Q: The target is a YdhG-like domain-containing protein from Flavobacteriia, and the stretch shown may be one domain of it. Target sequence: MSTPIFPPNRPFTKKRCFEWRAFIRTQCPNAEEVISYGMPAFKETKVLVYYEAFKNHVGFYPTAAPIVRFEEELKASGLTFSKGAVQLPLTGVWPEALLIQMIAYRQEVAGVKVLRS
The binder is a minibinder of 80 residues. Starting sequence: PSLVERLEILIDQIQTRIDEAQVLQDNTEGKIQDVRLSQPVDNDLIAAYKRIYGALEEIERGFQELKAIVEGMLAEAKAQ

A model of the two together, with the target as the first chain:
């Protein structure tokens, strides 16, 4: 366990986590920020994404569907990922276009209503 | 709502639980990795997180099995 989310000797992690939070907020302007399972999260009708700061990365949790959909792009980006998580490095430039696509896809899957008038 | 609509809603609810279990599994692995970076490494805490990870795998498996049952029910309802 990291002792705090933002340990005093890791100010870079804290800054990156705030940058990530701000980024998600621009992509999910109507989402409520909540704590779910002890993680900060963005919720509309259901939680869209979770995130959490770790010692060496920020964990981005868009759930499995966006990760499956964009697996080849994630491989090409060099990001480490798993079935429910993408690890965002604390340095360098994020692949913002890919992350935007993943968040948009998550919104579609989570918020798609089958109803159409 | 029709039986088909009710079953579709239930499948979506089950899928939400599966998604959450997978997120929690990966989050637990992240916590394990942070503990491994500590000095000294707390092996008892790692073992506890590994037990939590395994419990989450069991929870996910249960919801996957339930989803399969309800999907079968949905297919049957659509064939009516």
């Amino acid at each position: 366990m990291s002792t705090p989310i933002f340990p005093p000797n890791r100010p870079f992690t804290k800054k990156r986590c705030f940058e990530w939070r701000a980024f998600i907020r621009t992509q999910c302007p109507n989402a409520e920020e909540v704590i779910s399972y002890g993680m900060p999260a963005f919720k509309e009708t259901k939680v869209l994404v979770y995130y959490e700061a770790f010692k060496n990365h920020v964990g981005f949790y868009p759930t499995a569907a966006p990760i499956v959909r964009f697996e080849e792009e994630l491989k090409a980006s060099g990001l480490t990922f798993s079935k429910g998580a993408v690890q965002l490095p604390l340095t360098g430039v994020w692949p913002e276009a890919l992350l935007i696509q993943m968040i948009a896809y998550r919104q579609e899957v989570a918020g798609v209503k089958v109803l159409r008038s | 709502p029709s039986l088909v609509e009710r079953l579709e809603i239930l499948i979506d609810q089950i899928q939400t639980r599966i998604d959450e279990a997978q997120v929690l599994q990966d989050n637990t692995e992240g916590k394990i990795q942070d503990v491994r970076l500590s000095q000294p490494v707390d092996n008892d805490l790692i073992a506890a997180y590994k037990r939590i990870y395994g419990a989450l795998e069991e929870i996910e498996r249960g919801f996957q099995e339930l989803k399969a049952i309800v999907e079968g029910m949905l297919a049957e309802a659509k064939a009516q």
Where on the target does it sit?

A: Mostly on strands and loops. The strands offer M39, Y50, E52, Y61 and Q87; the loops offer Y37, K46, F54, K55, N56, H57, T63 and the run S82 to A85. So the surface mixes aromatic rings with lysines. The binder answers largely with helix 1: D12 forms a salt bridge with the target's K46, K31 one with E52, and V23 lies against Y50, Y61 and T63. From helix 2, E60 pairs with K83. All of this, structures and rankings alike, is computed, not measured.

Q: Start with D34G. In the parent sequence, D34 on helix 1 touches the target's F54 and K55; its backbone hydrogen-bonds to K55, and its side chain to K55's backbone. What does glycine do?

A: It ranks far worse, and the parent sequence stays. The model finds no reliable placement for G34, so its contacts can't be read. A likely factor is the loss of the acidic side chain beside a lysine.

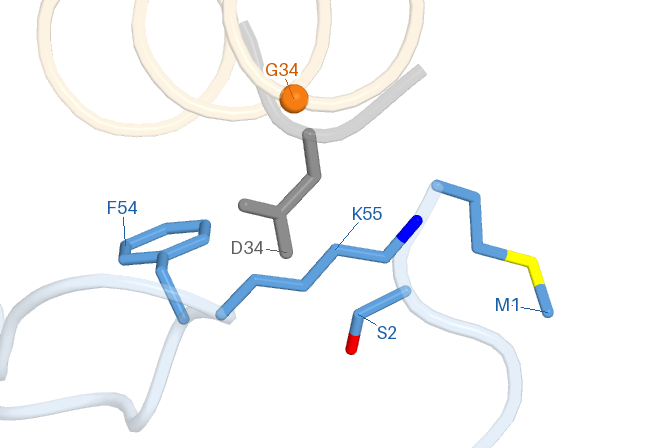
D34G, laid onto the parent's pose, with the old side chain in gray, the new residue in orange and the target's F54 and K55 in blue. The close-ups each come from a single predicted structure, whose polar contacts are dashed; a bond that most other predictions lack is treated as absent in the text.

Q: And D34V, which puts a greasy side chain in place of the same aspartate?

A: This variant is also predicted to bind far worse, so the parent sequence is unchanged. Again the placement is unreliable. Valine has bulk but can't form the side-chain hydrogen bond to K55's backbone, which probably counts against it.

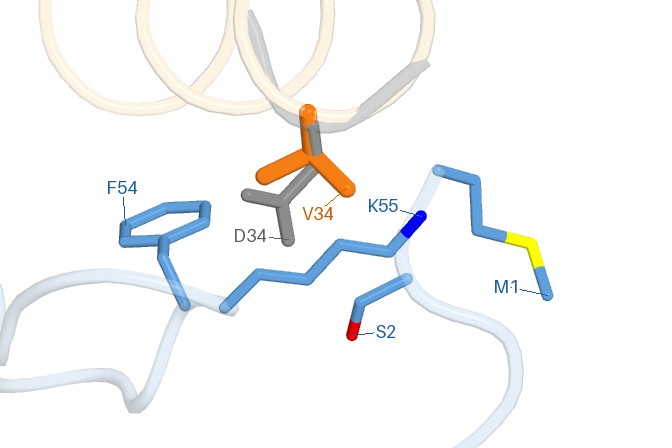
D34V, laid onto the parent's pose near the target's F54 and K55.

Q: D34E keeps the charge and adds length. Is that enough?

A: No: it underperforms the parent sequence in silico, though the drop is smaller than for glycine or valine. E34 still touches F54 and K55 and still hydrogen-bonds to K55's backbone. The hydrogen bond from the binder's own backbone is gone, however, and so is L37's contact with K55. The extra length may be what disturbs this fit. The parent sequence stays.

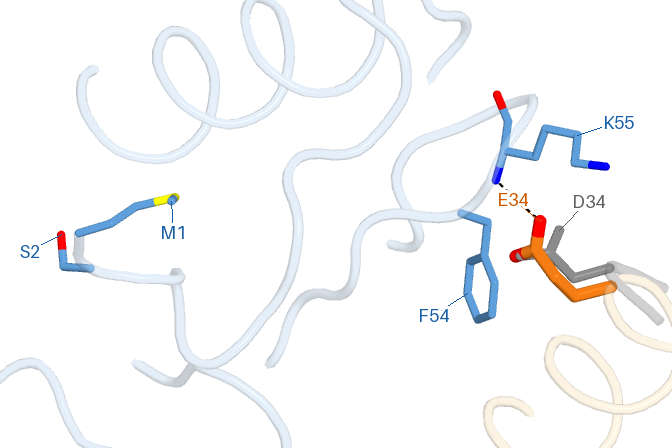
D34E beside the target's F54 and K55.

Q: Move to E20H. E20, on helix 1, touches the target's Y37 and hydrogen-bonds to it.

A: The swap is predicted to destabilize the complex strongly, and it is not kept. Yet H20 still touches and hydrogen-bonds to Y37, and adds a hydrogen bond to Y50. The contacts don't explain the result.

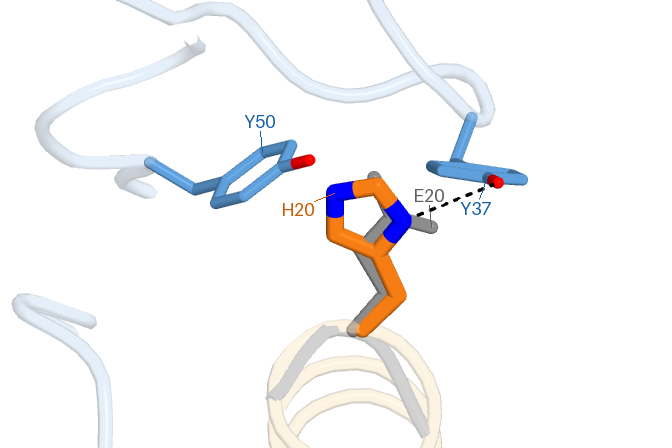
E20H near the target's Y37 and Y50.

Q: Back to position 34, with D34H. Could an aromatic, polar side chain replace the aspartate?

A: Not by these predictions: it ranks far worse and is dropped. The modelled placement is too uncertain to give contacts. Histidine is polar but lacks aspartate's firm negative charge, a plausible handicap next to K55.

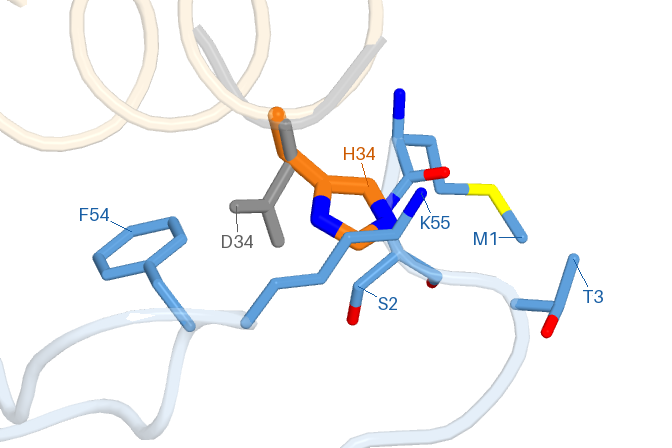
D34H, laid onto the parent's pose near the target's F54 and K55.

Q: Next is a pair, K31P with L45I. K31 on helix 1 forms the salt bridge with the target's E52; L45 on helix 2 has no lasting contact with the target.

A: The double variant is a far poorer predicted binder, so neither swap is carried forward. No dependable pose emerges. Proline can't form the E52 salt bridge and tends to disrupt helices, which makes it the likelier culprit, but the pair was not separated.

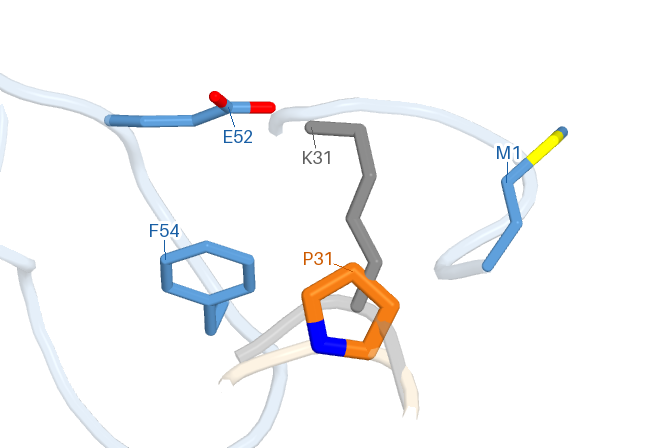
K31P, laid onto the parent's pose, with the target's E52 and F54.

Q: What about L37N? L37, on helix 1, rests against the target's K55.

A: It is predicted to bind far worse, and the parent sequence holds. N37 only grazes N56, the contact with K55 disappears, and K31 loses its salt bridge with E52. Asparagine is smaller and more polar than leucine, so it probably covers less of this surface.

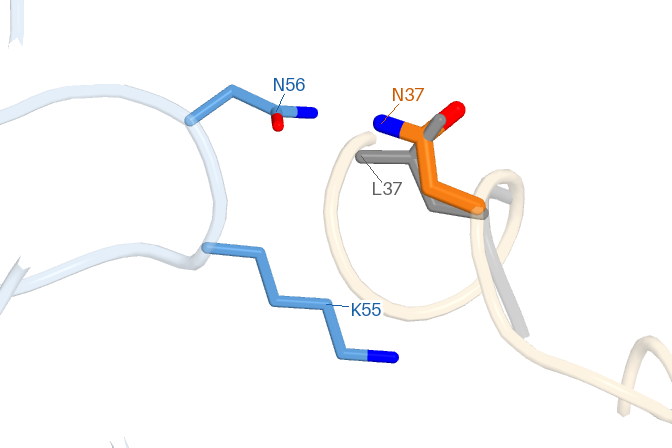
L37N near the target's K55 and N56.

Q: E29N sits on helix 1, where E29 makes no lasting contact with the target. Does it matter?

A: It does: the variant outperforms the parent sequence in silico. N29 makes no lasting contact either, so the interface offers no explanation. E29N is carried forward into the new parent sequence.

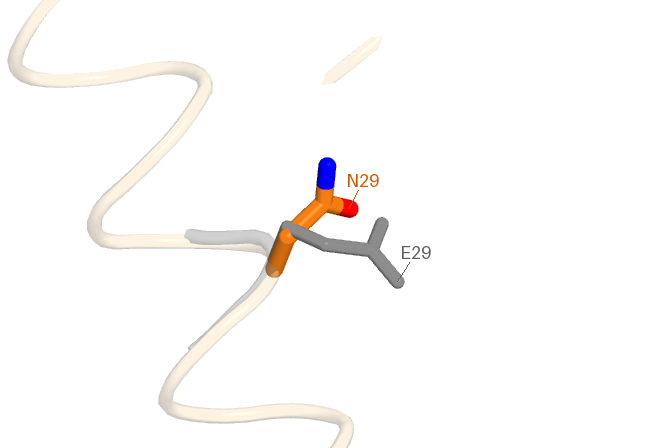
E29N, with no target residue close enough to be drawn.

Q: On that new parent, take D12N together with E60N. D12 forms a salt bridge with the target's K46, and E60 one with K83.

A: The pair ranks far worse and is rejected. N12 keeps only a hydrogen bond to K46, N60 has no lasting contact, and N27 no longer touches Y61. Two negative charges facing lysines are lost at once, which likely hurts, though the share of each swap is unknown.

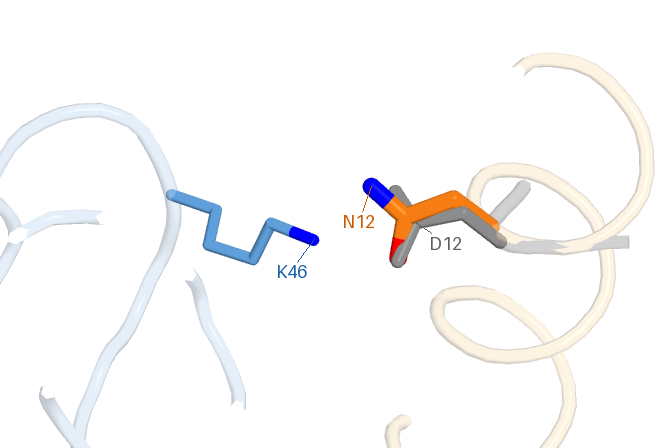
D12N beside the target's K46.

Q: Now D26G with K78E. D26, on helix 1, hydrogen-bonds to the target's S82 and to the backbone of G84 and A85, and touches those last two. K78, on helix 2, has no lasting contact.

A: This double variant is predicted to bind better, and both swaps are carried forward. G26 merely brushes Y61, S82 and A85, while E78 stays clear of the target. Elsewhere, K31 now touches F54, Q33 hydrogen-bonds to Q87, and S38 hydrogen-bonds to K55. Those new contacts may offset what D26 gave up, but the credit can't be divided between the swaps.

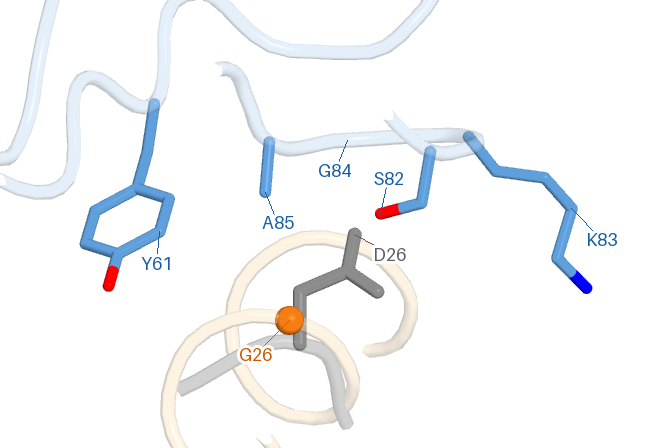
D26G near the target's Y61, S82, G84 and A85.

Q: I9L swaps one greasy side chain for another on helix 1, where I9 has no lasting contact. Any effect?

A: Essentially none: it ranks about level with the parent sequence, which is kept. L9 has no lasting contact either, and the two side chains are alike in size and character.

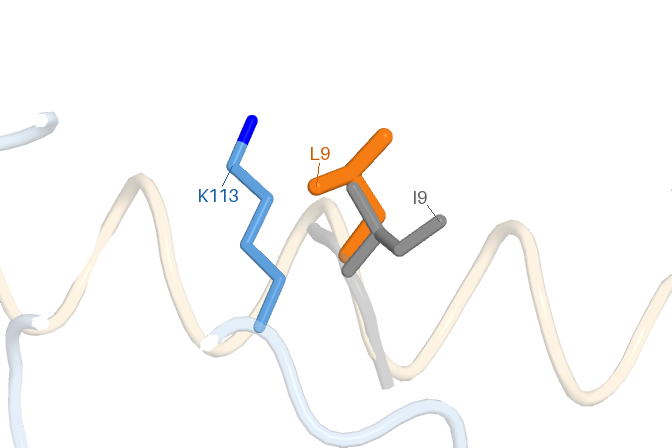
I9L, with the target's K113 the only residue near enough to be drawn.

Q: L24Y is next. L24, on helix 1, lies against the target's Y37.

A: It ranks worse, so leucine remains. Y24 actually gains contacts: it touches Y37 and M39, and hydrogen-bonds to the backbone of S36 and Y37. But E20 loses both its hydrogen bond and its contact with Y37. The bulkier ring may be crowding E20 out.

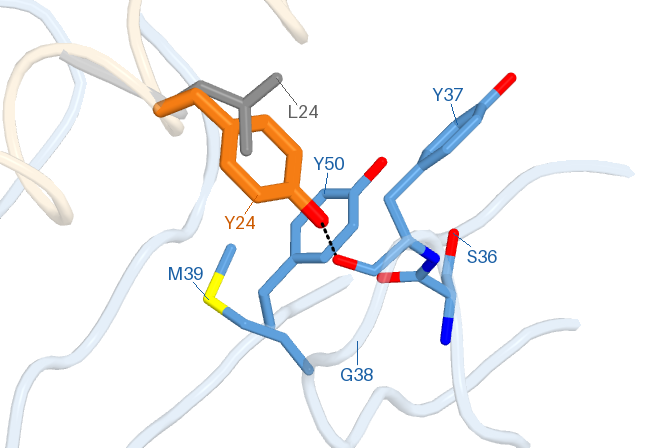
L24Y among the target's S36, Y37 and M39.

Q: Try T16D. T16, on helix 1, only brushes the target's K46, which D12 already engages.

A: The swap is predicted to stabilize the complex, and it joins the parent sequence. D16 now rests against K46 and forms a salt bridge with it, though N27 loses a hydrogen bond to Y61. The opposite charges are the likely reason for the gain.

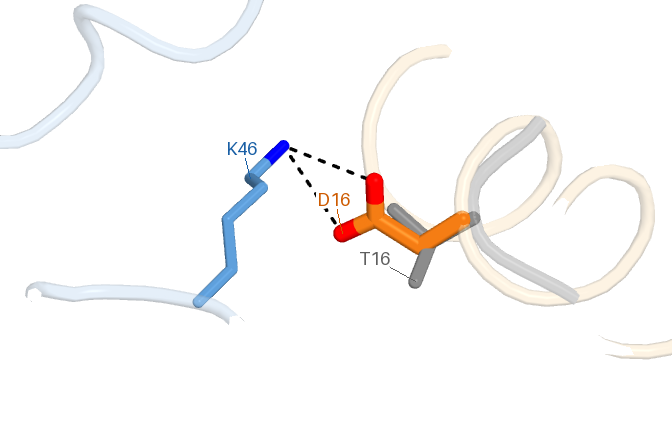
T16D beside the target's K46.

Q: Then G30F with L37Q. G30 skims the target's F54 and H57; L37 now touches both K55 and N56.

A: Together they make a poorer predicted binder, and neither is kept. F30 spreads over F54, H57, G59, Y61, A85, V86 and Q87, and D19 gains a salt bridge with R106. Against that, Q37 keeps just a hydrogen bond to N56, and D34 loses its contact and both hydrogen bonds with K55. Losing that K55 anchor may outweigh the new aromatic contact, but the swaps were not tested apart.

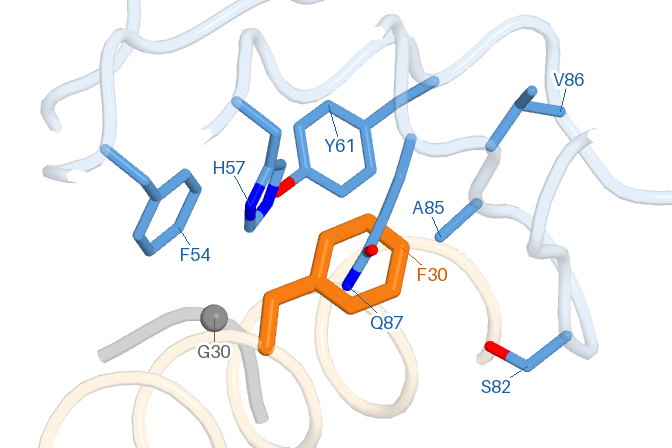
G30F among the target's F54, H57, Y61 and Q87.

Q: Q33L replaces a residue that hydrogen-bonds to the target's Q87. Does losing that bond cost anything?

A: Little, it seems: the variant is predicted to bind about as well as the parent sequence, which stays. L33 only grazes H57 and Q87. The hydrogen bond probably contributes little to the ranking.

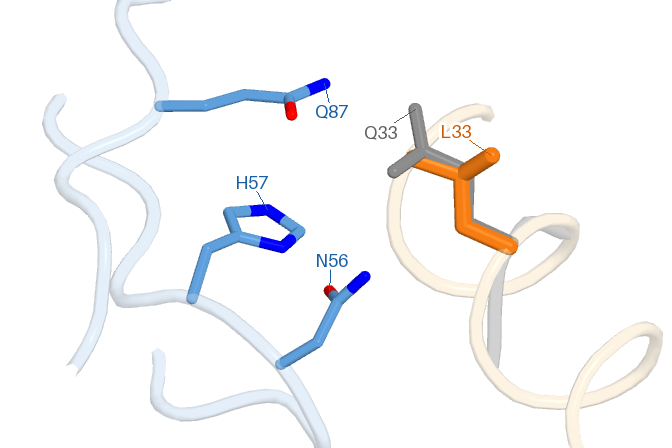
Q33L near the target's H57 and Q87.

Q: V23I adds a little bulk where V23 touches the target's Y50, Y61 and T63.

A: The ranking hardly moves, and valine is retained. I23 touches the same three residues, while Q33 loses its hydrogen bond to Q87. Both side chains are greasy and branched, so they probably suit this patch equally.

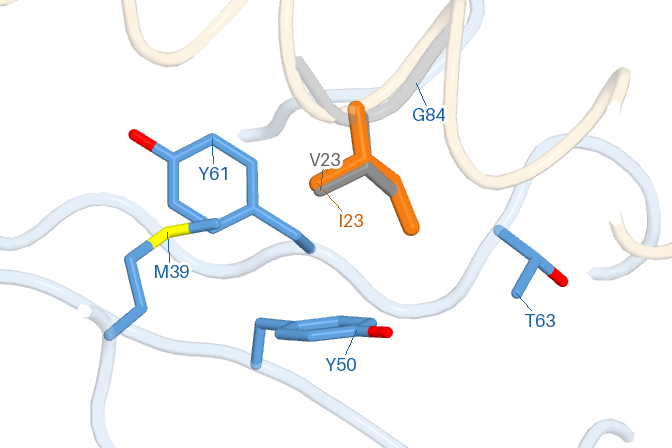
V23I against the target's Y50, Y61 and T63.

Q: Q33I comes with S38A. Q33 has its hydrogen bond to the target's Q87, and S38, in a loop, grazes K55.

A: The pair is level with the parent sequence in silico, so nothing changes. I33 lightly meets N56, H57 and Q87, and A38 still grazes K55. Little contact was at stake, which fits the flat result.

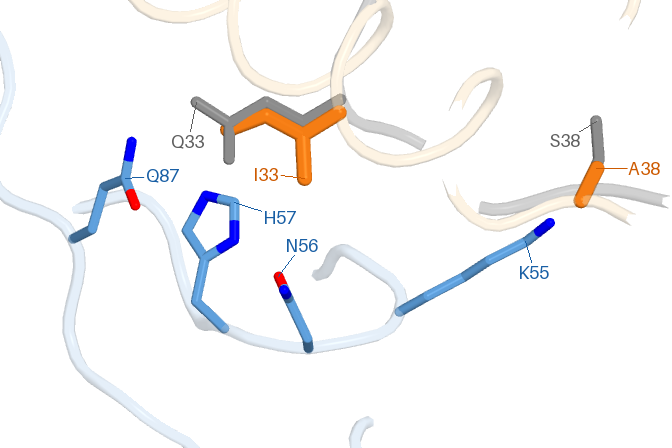
Q33I and S38A near the target's K55, H57 and Q87.

Q: L24M with E60Q? L24 touches the target's Y37, and E60 forms the salt bridge with K83.

A: No real difference is predicted, and the parent sequence stands. M24 still touches Y37, and V23 gains M39. Q60 only skims K83, and hydrogen bonds from N27 to E52 and from Q33 to Q87 vanish. Methionine, also greasy, seems an adequate stand-in for leucine, though the pairing could hide opposing effects.

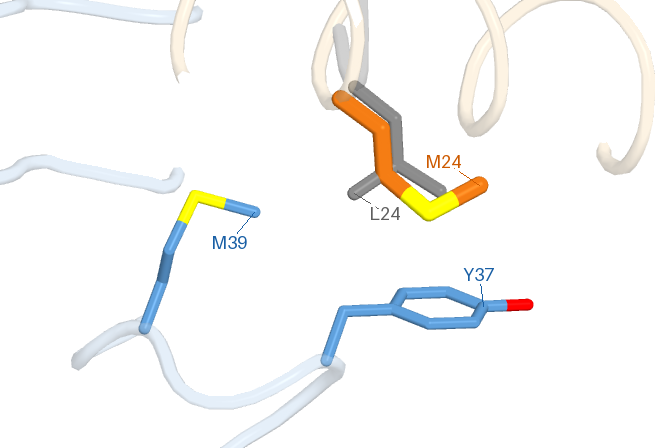
L24M near the target's Y37 and M39.

Q: And Q33M, at the position that hydrogen-bonds to the target's Q87?

A: It ranks on a par with the parent sequence and is not adopted. M33 trades the hydrogen bond for contact with H57 and Q87, an exchange that appears roughly even.

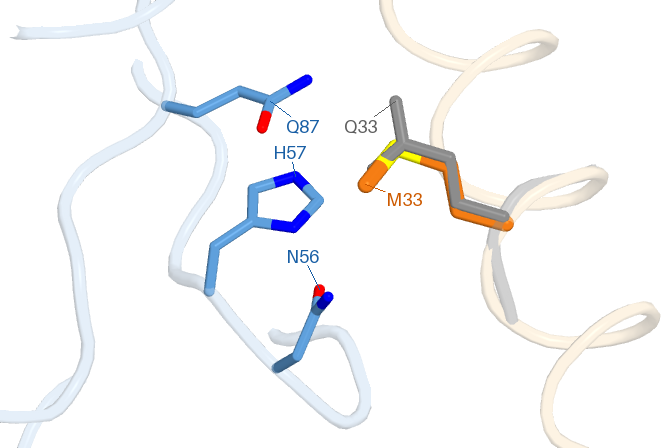
Q33M near the target's H57 and Q87.

Q: Which sequence comes out best overall?

A: The parent carrying E29N, D26G, K78E and T16D, which ranks far better than the starting design. Best sequence: PSLVERLEILIDQIQDRIDEAQVLQGNTNGKIQDVRLSQPVDNDLIAAYKRIYGALEEIERGFQELKAIVEGMLAEAEAQ

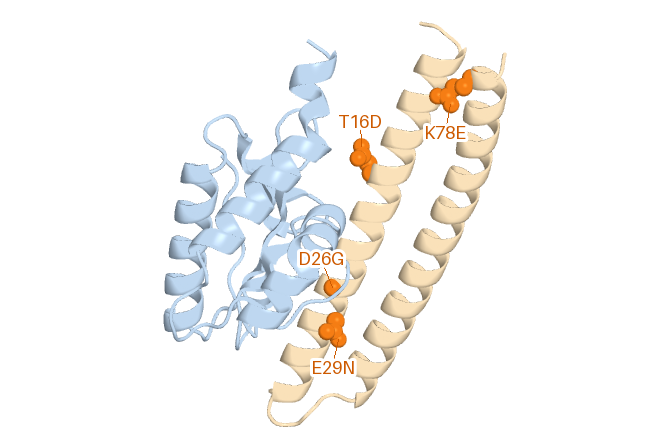
The whole complex, target in pale blue and binder in pale orange, with the side chains that differ from the start as orange spheres.

Q: So what does this target want from a binder?

A: The predictions favor acidic side chains facing its lysines. D12 and D16 both pair with K46, and D16 is the clearest gain. D34 at K55 is the least replaceable position tried: glycine, valine and histidine all rank far worse, and even glutamate ranks worse. E60 reaches K83, but its importance is unsettled, since its two swaps came with others and fared differently.

Around the target's tyrosines, they favor compact greasy side chains: valine or isoleucine at 23, and leucine at 24, where tyrosine ranks worse and methionine looks tolerable. E20 is best left alone at Y37, though the reason is unclear. Leucine is also preferred at 37, since asparagine does badly; glutamine was tried only alongside G30F. Position 33 is forgiving, accepting polar or greasy side chains.

What to avoid is disturbing the D34 and K55 contact, or putting proline at 31, with the caution that proline was tested only in a pair. Nor should contacts be simply counted: E20H and L24Y add some and still rank lower, while E29N ranks higher without touching the target. Whether any of these designs truly binds remains unknown.